Substitutions in an antibody Fv against adenosylcobinamide kinase

The target is adenosylcobinamide kinase from Eubacteriales: MKFVTGGAWQGKKRWVLSAMEGIQSFADGRDSSYEEAESRQAVLAFHEYILRMVQEGREEDEIIGFTAGIIEKNPDVVIIMDEIGYGIVPQDAQERRYREAAGRTGQFLAARAEEVYRVVAGIGQRIK

The starting Fv is: VH: EVQLVQSGAEVKKPGSSVKVSCKASGGTFSNLLYSWVRQAPGQGLEWMGVIVASDGGTDYAQKFQGRVTITADESTSTAYMELSSLRSEDTAVYYCARDGGYYDELSLHYWGQGTLVTVSS VL: NFMLTQPHSVSESPGKTVTISCTRSSGSISNLIIQWYQQRPGSAPTTVIYRNSNRPSGVPDRFSGSIDSSSNSASLTISGLKTEDEADYYCQSFDSSLDELVFGGGTKLTVL

Modelled complex:
């Protein structure tokens, strides 16, 4: 699988579409089901799926299990996720749980990915 | 503490352009999302587009694609929206709005006071 | 792409409870992330609910948000109505097919 990260609105989707061939189906954590994330070629805004699961009360191991299940069902999936927690102190327990879950999930994705890219201002750089 | 202060009301002729400013204070300007939303008299809210203040990354609603340009100037903590080829149906109050940060990127948490733009022939 | 449909107006007496609906035209409401805004006459909107059910600091707990999969709608519920709650209310979400924020048409709440 491939992992694409970077700040919010850095043009990650556009960069993926230009840099990778054959990606025509997307799930998006902002408006798509968990089932769609398991069946699409790329998954946008994966941090929003993580936040959704945190709000539902799921534990970090359950979130990692869901993430692993996506990769198992589709080993060629492209997962796109914002960098979370840069310079912001969590205001409450839910924000802390989200920051921790996003951090762990990002580390898990980076470890499992064959390729990792970071996108800044629409420019992707391979970092793994 | 975050405050968004917009430029004053404008009267424009059809076919011209308008540029509205939105100055942010009381917080960080960089790495935040600034949206522009308009409201015609007696009508609802309509999202126009967004900019990431730090790098100028933008996205525009399809309805305004080709007519709207959103920019930001970090040195003055100011976002701008320019709408070209104005028509009478562009008469509206134009708002700038900022997101709630990375825990709340989909909400428009802080709003400017609005700028009335009147397009009359 | 989809639309968010709200009733044009609702009314209720002080001290009572009102519910304002926001219905998704296609696709499941359960996958959306819903915000609610209050706009008093002559003023800019303010956020009263974000991410379906969270209240920003300073918003009273008599404001609540919920999702109902069976009616494919989100709801803003205001209990213990006060005359100061008289305003227009908008729901909002994100449409990934357009990469756009989408607003409902707005609901005028009258407190009689």
């Amino acid at each position: 699988m491939k992992f694409v990260t970077g700040g919010a609105w850095q043009g990650k989707k556009r960069w993926v579409l230009s840099a990778m061939e054959g990606i025509q189906s997307f799930a998006d954590g902002r408006d798509s089901s968990y089932e769609e994330a398991e069946s699409r070629q790329a998954v946008l805004a994966f941090h929003e799926y993580i936040l959704r699961m945190v709000q539902e009360g799921r534990e970090e191991d359950e979130i990692i299990g869901f993430t692993a299940g996506i990769i198992e069902k589709n080993p060629d999936v492209v997962i796109i996720m914002d960098e979370i927690g840069y310079g912001i102190v969590p205001q409450d327990a839910q924000e802390r749980r989200y920051r921790e879950a996003a951090g762990r999930t990002g580390q898990f994705l980076a470890a499992r990915a064959e390729e990792v890219y970071r996108v800044v201002a629409g420019i992707g750089q391979r970092i793994k | 503490e975050v405050q968004l202060v917009q430029s004053g009301a404008e009267v424009k002729k059809p076919g011209s352009s308008v540029k509205v400013s939105c100055k942010a204070s009381g917080g960080t300007f960089s790495n935040l999302l600034y949206s522009w939303v308009r409201q015609a008299p007696g009508q609802g809210l309509e999202w126009m587009g967004v900019i990431v203040a730090s790098d100028g990354g933008t996205d525009y609603a399809q309805k305004f694609q080709g007519r709207v340009t959103i920019t930001a100037d970090e040195s003055t903590s100011t976002a701008y929206m320019e709408l070209s080829s104005l028509r009478s149906e562009d008469t509206a109050v134009y708002y700038c709005a900022r997101d709630g940060g990375y825990y709340d990127e989909l909400s428009l948490h802080y709003w400017g006071q609005g700028t009335l733009v009147t397009v009359s022939s | 792409n989809f639309m968010l449909t709200q009733p044009h107006s609702v009314s209720e007496s002080p001290g009572k409870t009102v519910t304002i609906s926001c219905t998704r035209s296609s696709g499941s409401i359960s996958n959306l992330i819903i915000q609610w805004y209050q706009q008093r006459p002559g003023s800019a909107p303010t956020t009263v609910i974000y991410r379906n059910s969270n209240r920003p600091s300073g918003v009273p707990d008599r404001f609540s948000g919920s999702i109902d999969s069976s009616s494919n709608s989100a709801s803003l519920t205001i209990s213990g109505l006060k005359t100061e709650d008289e305003a227009d209310y908008y729901c909002q979400s994100f449409d990934s097919s357009l990469d756009e924020l989408v607003f409902g048409g707005g609901t005028k709440l009258t407190v009689l």

Numbering is sequential along each chain, not by an antibody scheme. The target site includes a loop bearing Ala8, Trp9 and Gln10, a nonpolar stretch around Ile84 and Ile88, and a polar segment from Asp28 to Ser33. Glu48, Asp82 and Glu95 add negative charge, and Lys13, Arg14 and Arg52 positive charge. All structures and outcomes here are computed, with no experiment behind them. Each mutant is built on and compared with the reference, the best design so far.

Heavy-chain D59L replaces an aspartate lying against target Trp9. The predicted effect is strongly negative, and no reliable complex emerges. Leucine might seem a natural partner for tryptophan, so the aspartate's charge or polarity probably matters here.

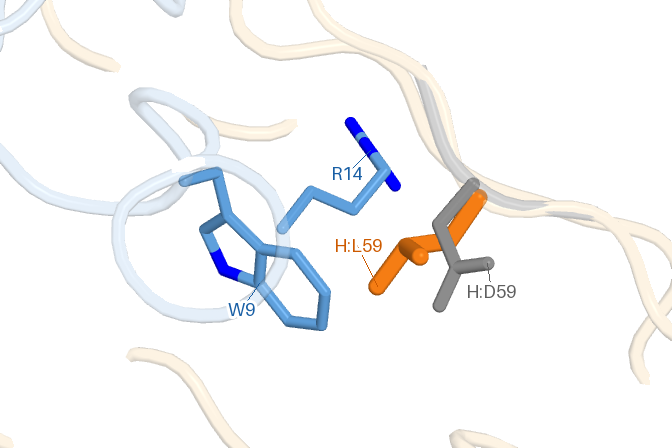
Heavy-chain D59L is overlaid on the reference pose, with the old side chain gray, the new one orange, and target Trp9 and Arg14 blue. Throughout, dashed lines are the polar contacts of just the one model drawn; the description keeps to bonds found in a majority of the models.

Heavy-chain Y103M+L106Y is combined with light-chain F94Y. In the reference, Tyr103 meets target Pro90, Glu95 and Tyr98, Leu106 meets target Arg30, and Phe94 touches target Trp9 and Arg30. The mutant underperforms badly in silico. Its placement is uncertain, and no single substitution can be blamed.

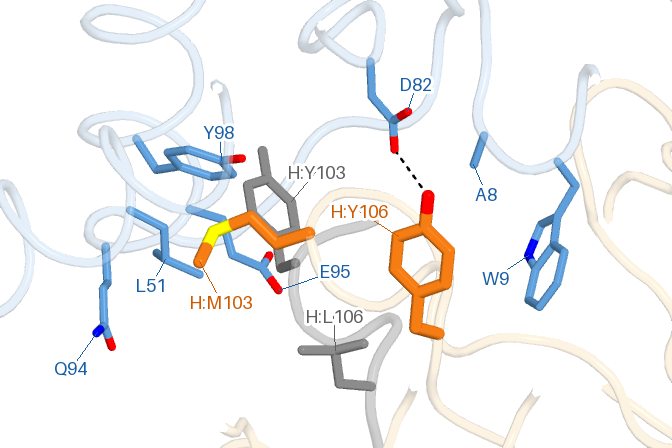
Heavy-chain Y103M+L106Y is shown with target Trp9, Leu51, Glu95 and Tyr98.

Heavy-chain D55V+Y102L comes with light-chain N31R. Asp55 hydrogen-bonds to target Gln10, Tyr102 covers target Ile84, Gly85 and Ile88, and Asn31 rests along target Asp31, Ser32 and Ser33. Together the substitutions are predicted to impair binding severely. The Fv finds no dependable orientation, leaving the cause unresolved.

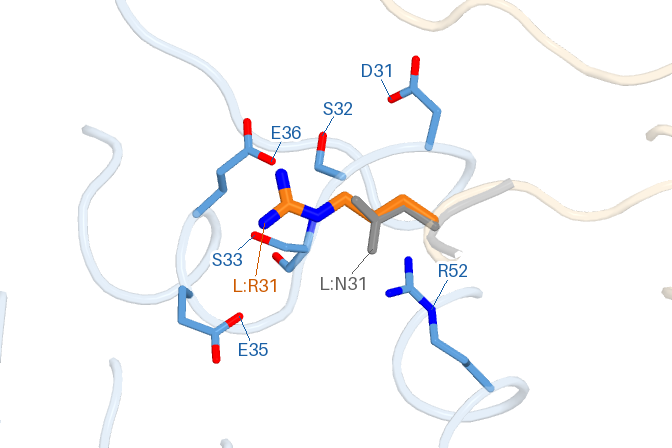
Light-chain N31R is overlaid on the reference pose near target Asp31, Ser32, Ser33 and Arg52.

Heavy-chain Y102G removes the ring that covers target Ile84, Gly85 and Ile88. It is predicted to be neutral, and the reference keeps its tyrosine. Glycine only grazes target Glu95 and Arg99, suggesting that the ring contributes less than its contacts imply.

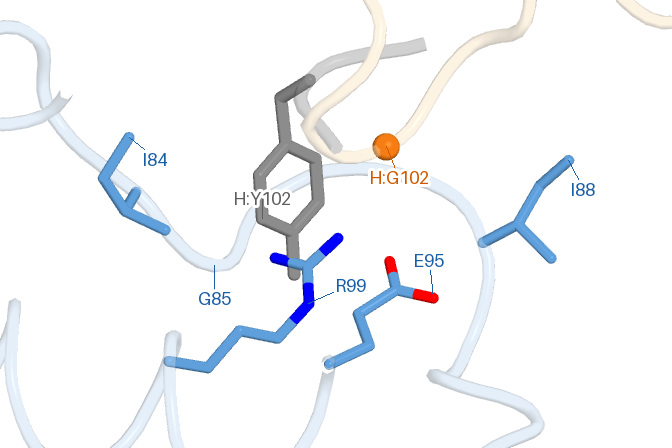
Heavy-chain Y102G is shown with target Ile84, Gly85, Ile88, Glu95 and Arg99.

Heavy-chain D59T+Y103F with light-chain L32N alters the residues touching, respectively, target Trp9, the patch around target Tyr98, and target Asp31. The combination is predicted to be highly deleterious. No trustworthy bound structure results. Losing heavy-chain Asp59 is a plausible cause, given D59L, but the other substitutions may contribute.

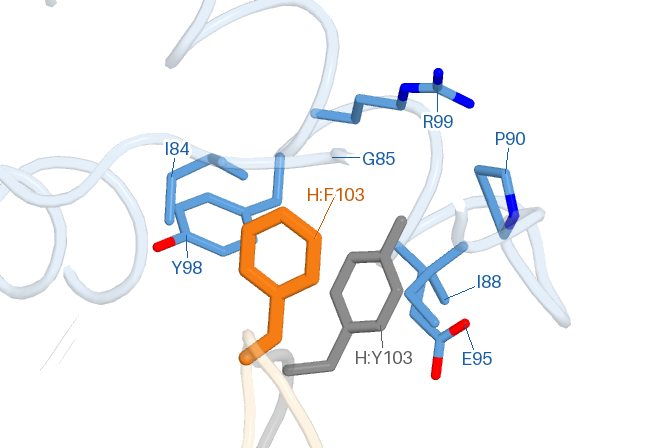
Heavy-chain Y103F is overlaid on the reference pose beside target Pro90, Glu95 and Tyr98.

Heavy-chain Y102L+Y103E with light-chain N31R replaces the tyrosines on target Ile88 and Tyr98, and the asparagine beside target Asp31. The predicted effect is large and negative, with no well-defined complex. A glutamate near target Glu95 could be repelled, although this mutant does not isolate that effect.

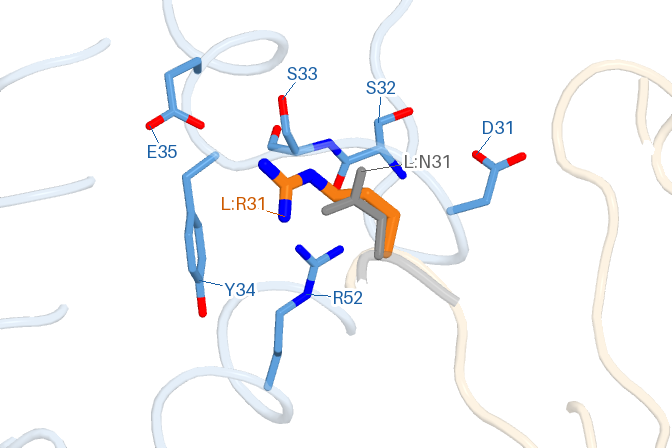
Light-chain N31R is overlaid on the reference pose with target Asp31, Ser32, Tyr34 and Arg52.

Heavy-chain V52N puts an amide in place of a valine that leans on target Trp9. It is predicted to improve binding and becomes the reference. Asn52 hydrogen-bonds to the backbone of target Ala8, so a polar group probably suits this loop edge better than nonpolar contact alone. Heavy-chain Leu33 also reaches Ala8, and heavy-chain Glu105 gains a hydrogen bond to target His47.

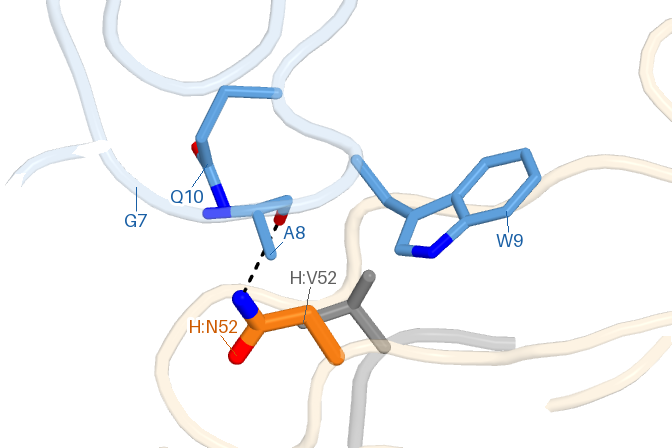
Heavy-chain V52N is shown with target Gly7, Ala8, Trp9 and Gln10.

In heavy-chain L32Y+L33A+G101S, only Leu33 starts with steady contacts, to target Ala8 and Trp9. The mutant outperforms the reference in silico, and all three substitutions are carried forward. Tyr32 makes no lasting contact, Ala33 skims target Trp9, and Ser101 brushes target Ile88, against which heavy-chain Asn31 and Tyr102 now settle. The loops may seat better overall, but the credit cannot be divided.

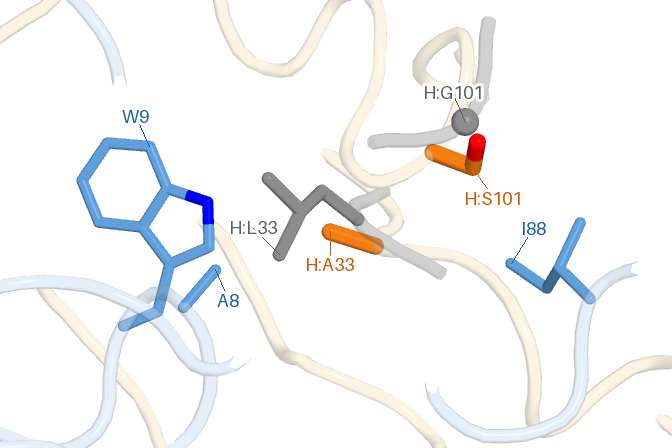
Heavy-chain L33A+G101S is shown with target Ala8, Trp9 and Ile88.

Heavy-chain G57M adds a long side chain where glycine lightly touches target Trp9 and Gln10. It is predicted to be deleterious. Methionine lies against target Gln10 and Ala121, but heavy-chain Asn31 leaves target Ile88, and light-chain Ile33 and Phe94 lose target Arg30 and Trp9, respectively. The added bulk may shift the whole Fv.

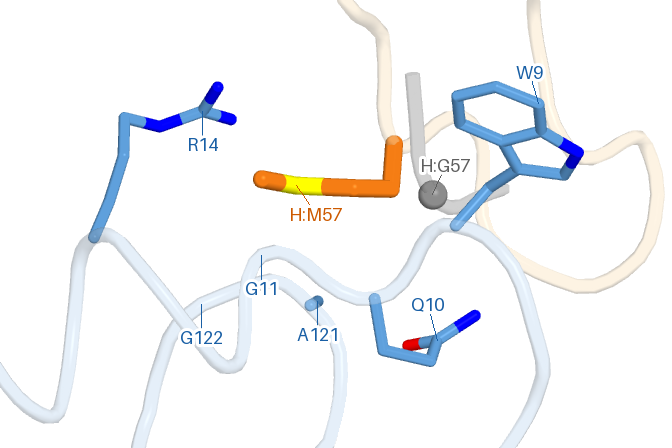
Heavy-chain G57M is shown with target Trp9, Gln10 and Ala121.

Heavy-chain G57V+Y103F+E105S changes that same glycine, the tyrosine on target Glu95 and Tyr98, and a glutamate that hydrogen-bonds to target His47 near target Glu48 and Asp82. This mutant underperforms by a wide margin in silico. Phe103 keeps the ring contacts, Ser105 makes only faint ones, and Val57 meets target Gln10 and Ala121. Contacts to target Ile88 and Arg30 are lost as with G57M, which casts suspicion on bulk at position 57.

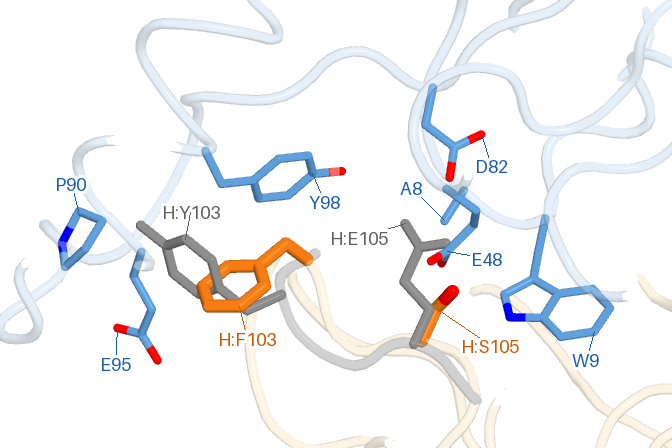
Heavy-chain Y103F+E105S is shown with target Glu48, Asp82, Glu95 and Tyr98.

Light-chain N31R, on its own, replaces an asparagine that now touches target Asp31 and Ser32 and hydrogen-bonds to target Arg52. It is predicted to impair binding greatly, and the Fv cannot be placed reliably. Arginine may be too long here, or be repelled by Arg52. It could also account for the earlier mutants containing it, although their background differs.

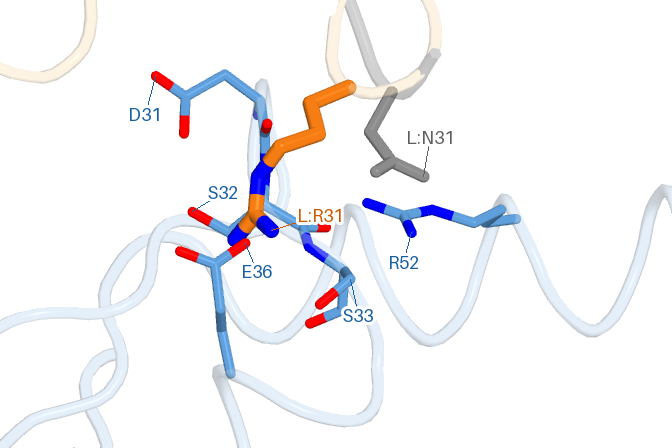
Light-chain N31R is overlaid on the reference pose beside target Asp31, Ser32, Glu36 and Arg52.

Heavy-chain E105S is paired with light-chain I33L+S97I. Glu105 sits by target His47, Glu48 and Asp82, Ile33 rests on target Arg30, and Ser97 has no steady partner. The predicted effect is negative. Leu33 gives up Arg30 for glancing contacts, Ser105 hardly engages, and Ile97 stays free. Light-chain Asn31 loses target Arg52, and light-chain Arg51 loses its salt bridge to target Glu48, so a disturbed light-chain interface is the likely cost.

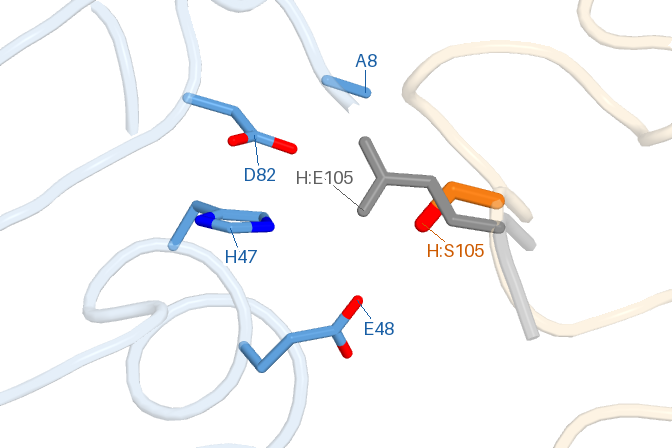
Heavy-chain E105S is shown with target Ala8, His47, Glu48 and Asp82.

Light-chain S96F replaces a serine that touches target Asp28, hydrogen-bonds to target Asp31 and uses its backbone to bond to target Lys13. It is predicted to be strongly deleterious. No credible pose remains, probably because a large nonpolar ring fits poorly among these charged residues and lacks the hydroxyl.

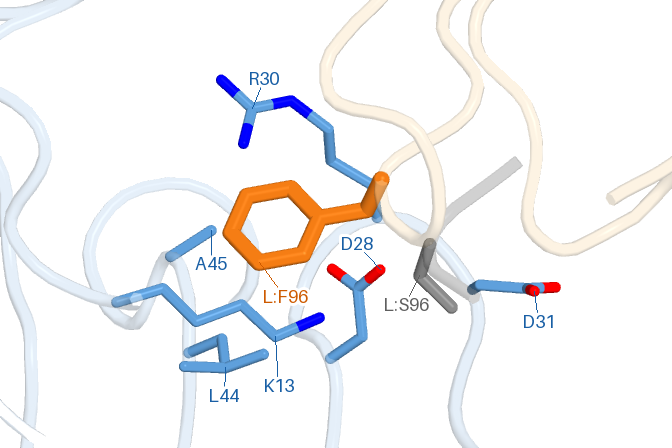
Light-chain S96F is shown with target Lys13, Asp28, Arg30 and Asp31.

Light-chain I33D places an acid where isoleucine lies against target Arg30. The mutant underperforms in silico. Rather than pairing with Arg30, the aspartate ends up near target Glu48, and the salt bridge from light-chain Arg51 to Glu48 disappears. Repulsion and lost packing are likely reasons.

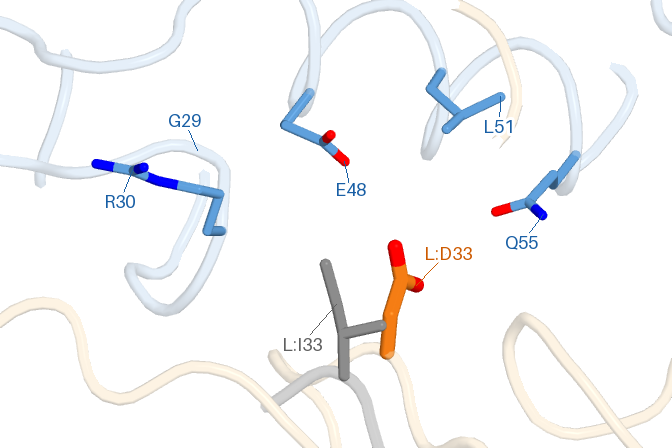
Light-chain I33D is shown with target Arg30, Glu48 and Leu51.

Heavy-chain E105S alone removes the glutamate that bonds to target His47 while sitting close to target Glu48 and Asp82. It is predicted to be beneficial and joins the reference. Serine only brushes target Ala8, Trp9 and Asp82. Light-chain Arg24 gains a salt bridge to target Asp31, and light-chain Ser96 moves its hydrogen bond from that residue to target Asp28. Relief of repulsion probably outweighs the lost His47 bond, a benefit apparently masked by the accompanying substitutions in earlier mutants.

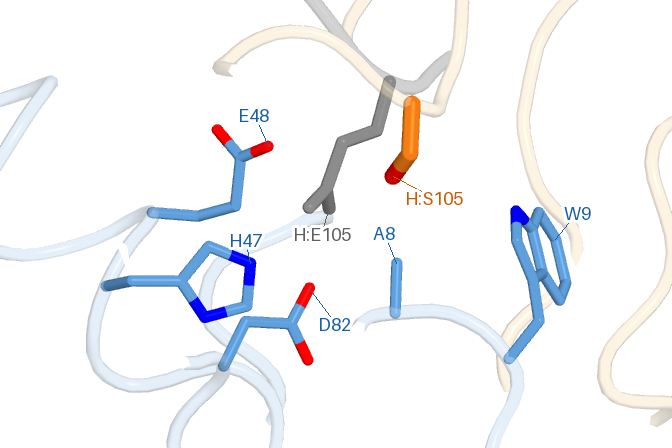
Heavy-chain E105S is shown with target Trp9, His47, Glu48 and Asp82.

Heavy-chain G57E replaces the glycine, now just within reach of target Trp9, Gln10 and Ala121. The predicted effect is sharply negative. Glutamate forms a salt bridge with target Arg14 and a hydrogen bond to the backbone of target Gly122, yet light-chain Arg24 loses its salt bridge and light-chain Ser96 its hydrogen bonds. As with methionine and valine, local gains seem to come at the expense of distant contacts.

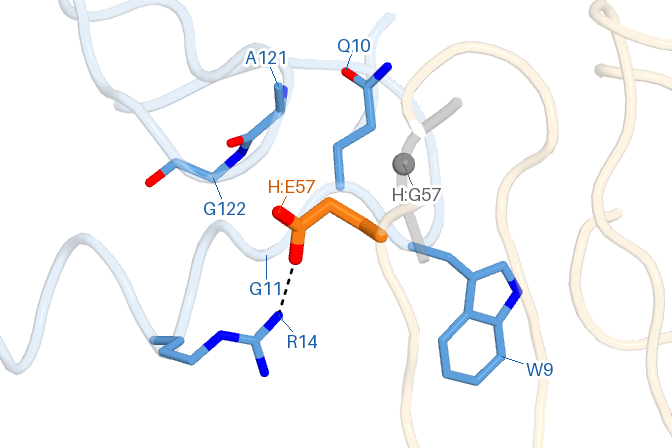
Heavy-chain G57E is shown with target Gln10, Arg14, Ala121 and Gly122.

The best design carries heavy-chain L32Y+L33A+V52N+G101S+E105S and far outperforms the start in silico, with a confidently modelled interface: VH: EVQLVQSGAEVKKPGSSVKVSCKASGGTFSNYAYSWVRQAPGQGLEWMGVINASDGGTDYAQKFQGRVTITADESTSTAYMELSSLRSEDTAVYYCARDGSYYDSLSLHYWGQGTLVTVSS VL: NFMLTQPHSVSESPGKTVTISCTRSSGSISNLIIQWYQQRPGSAPTTVIYRNSNRPSGVPDRFSGSIDSSSNSASLTISGLKTEDEADYYCQSFDSSLDELVFGGGTKLTVL

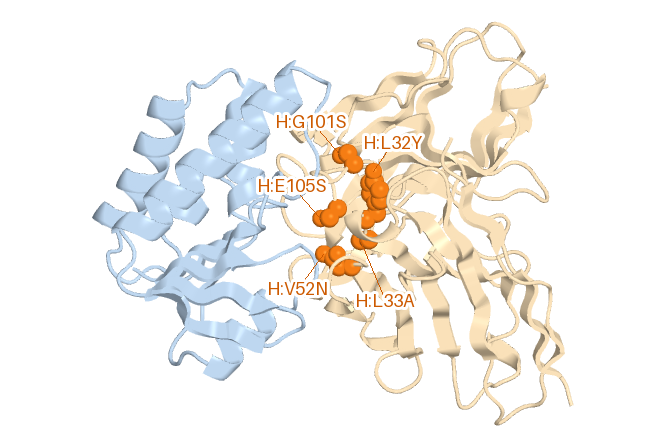
The final complex shows the target in pale blue and the Fv in pale orange, with side chains that differ from the start as orange spheres.

The predictions favor a binder that surrounds target Trp9 with heavy-chain Val50 and Asp59 and light-chain Phe94, and gives its neighbours polar partners. Heavy-chain Asn52 bonds to the target's Ala8 backbone, Asp55 to its Gln10, and Asp59 pairs with its Arg14. Heavy-chain Tyr103 lies on target Leu51, Glu95 and Tyr98, though it is never varied alone, whereas the Tyr102 ring appears dispensable in the starting design. Heavy-chain Tyr32, Ala33 and Ser101 are favored as a set.

On the light chain, the predictions prefer compact polar residues at 31 and 96, facing target Arg52 and Asp28, and isoleucine at 33 against target Arg30, with Arg51 paired to target Glu48. They disfavor acids near target Glu48 and Asp82, where a small neutral serine suits heavy-chain 105. They also argue against arginine at light-chain 31, a bulky ring at light-chain 96, and replacing heavy-chain Gly57, even with a side chain that adds contacts.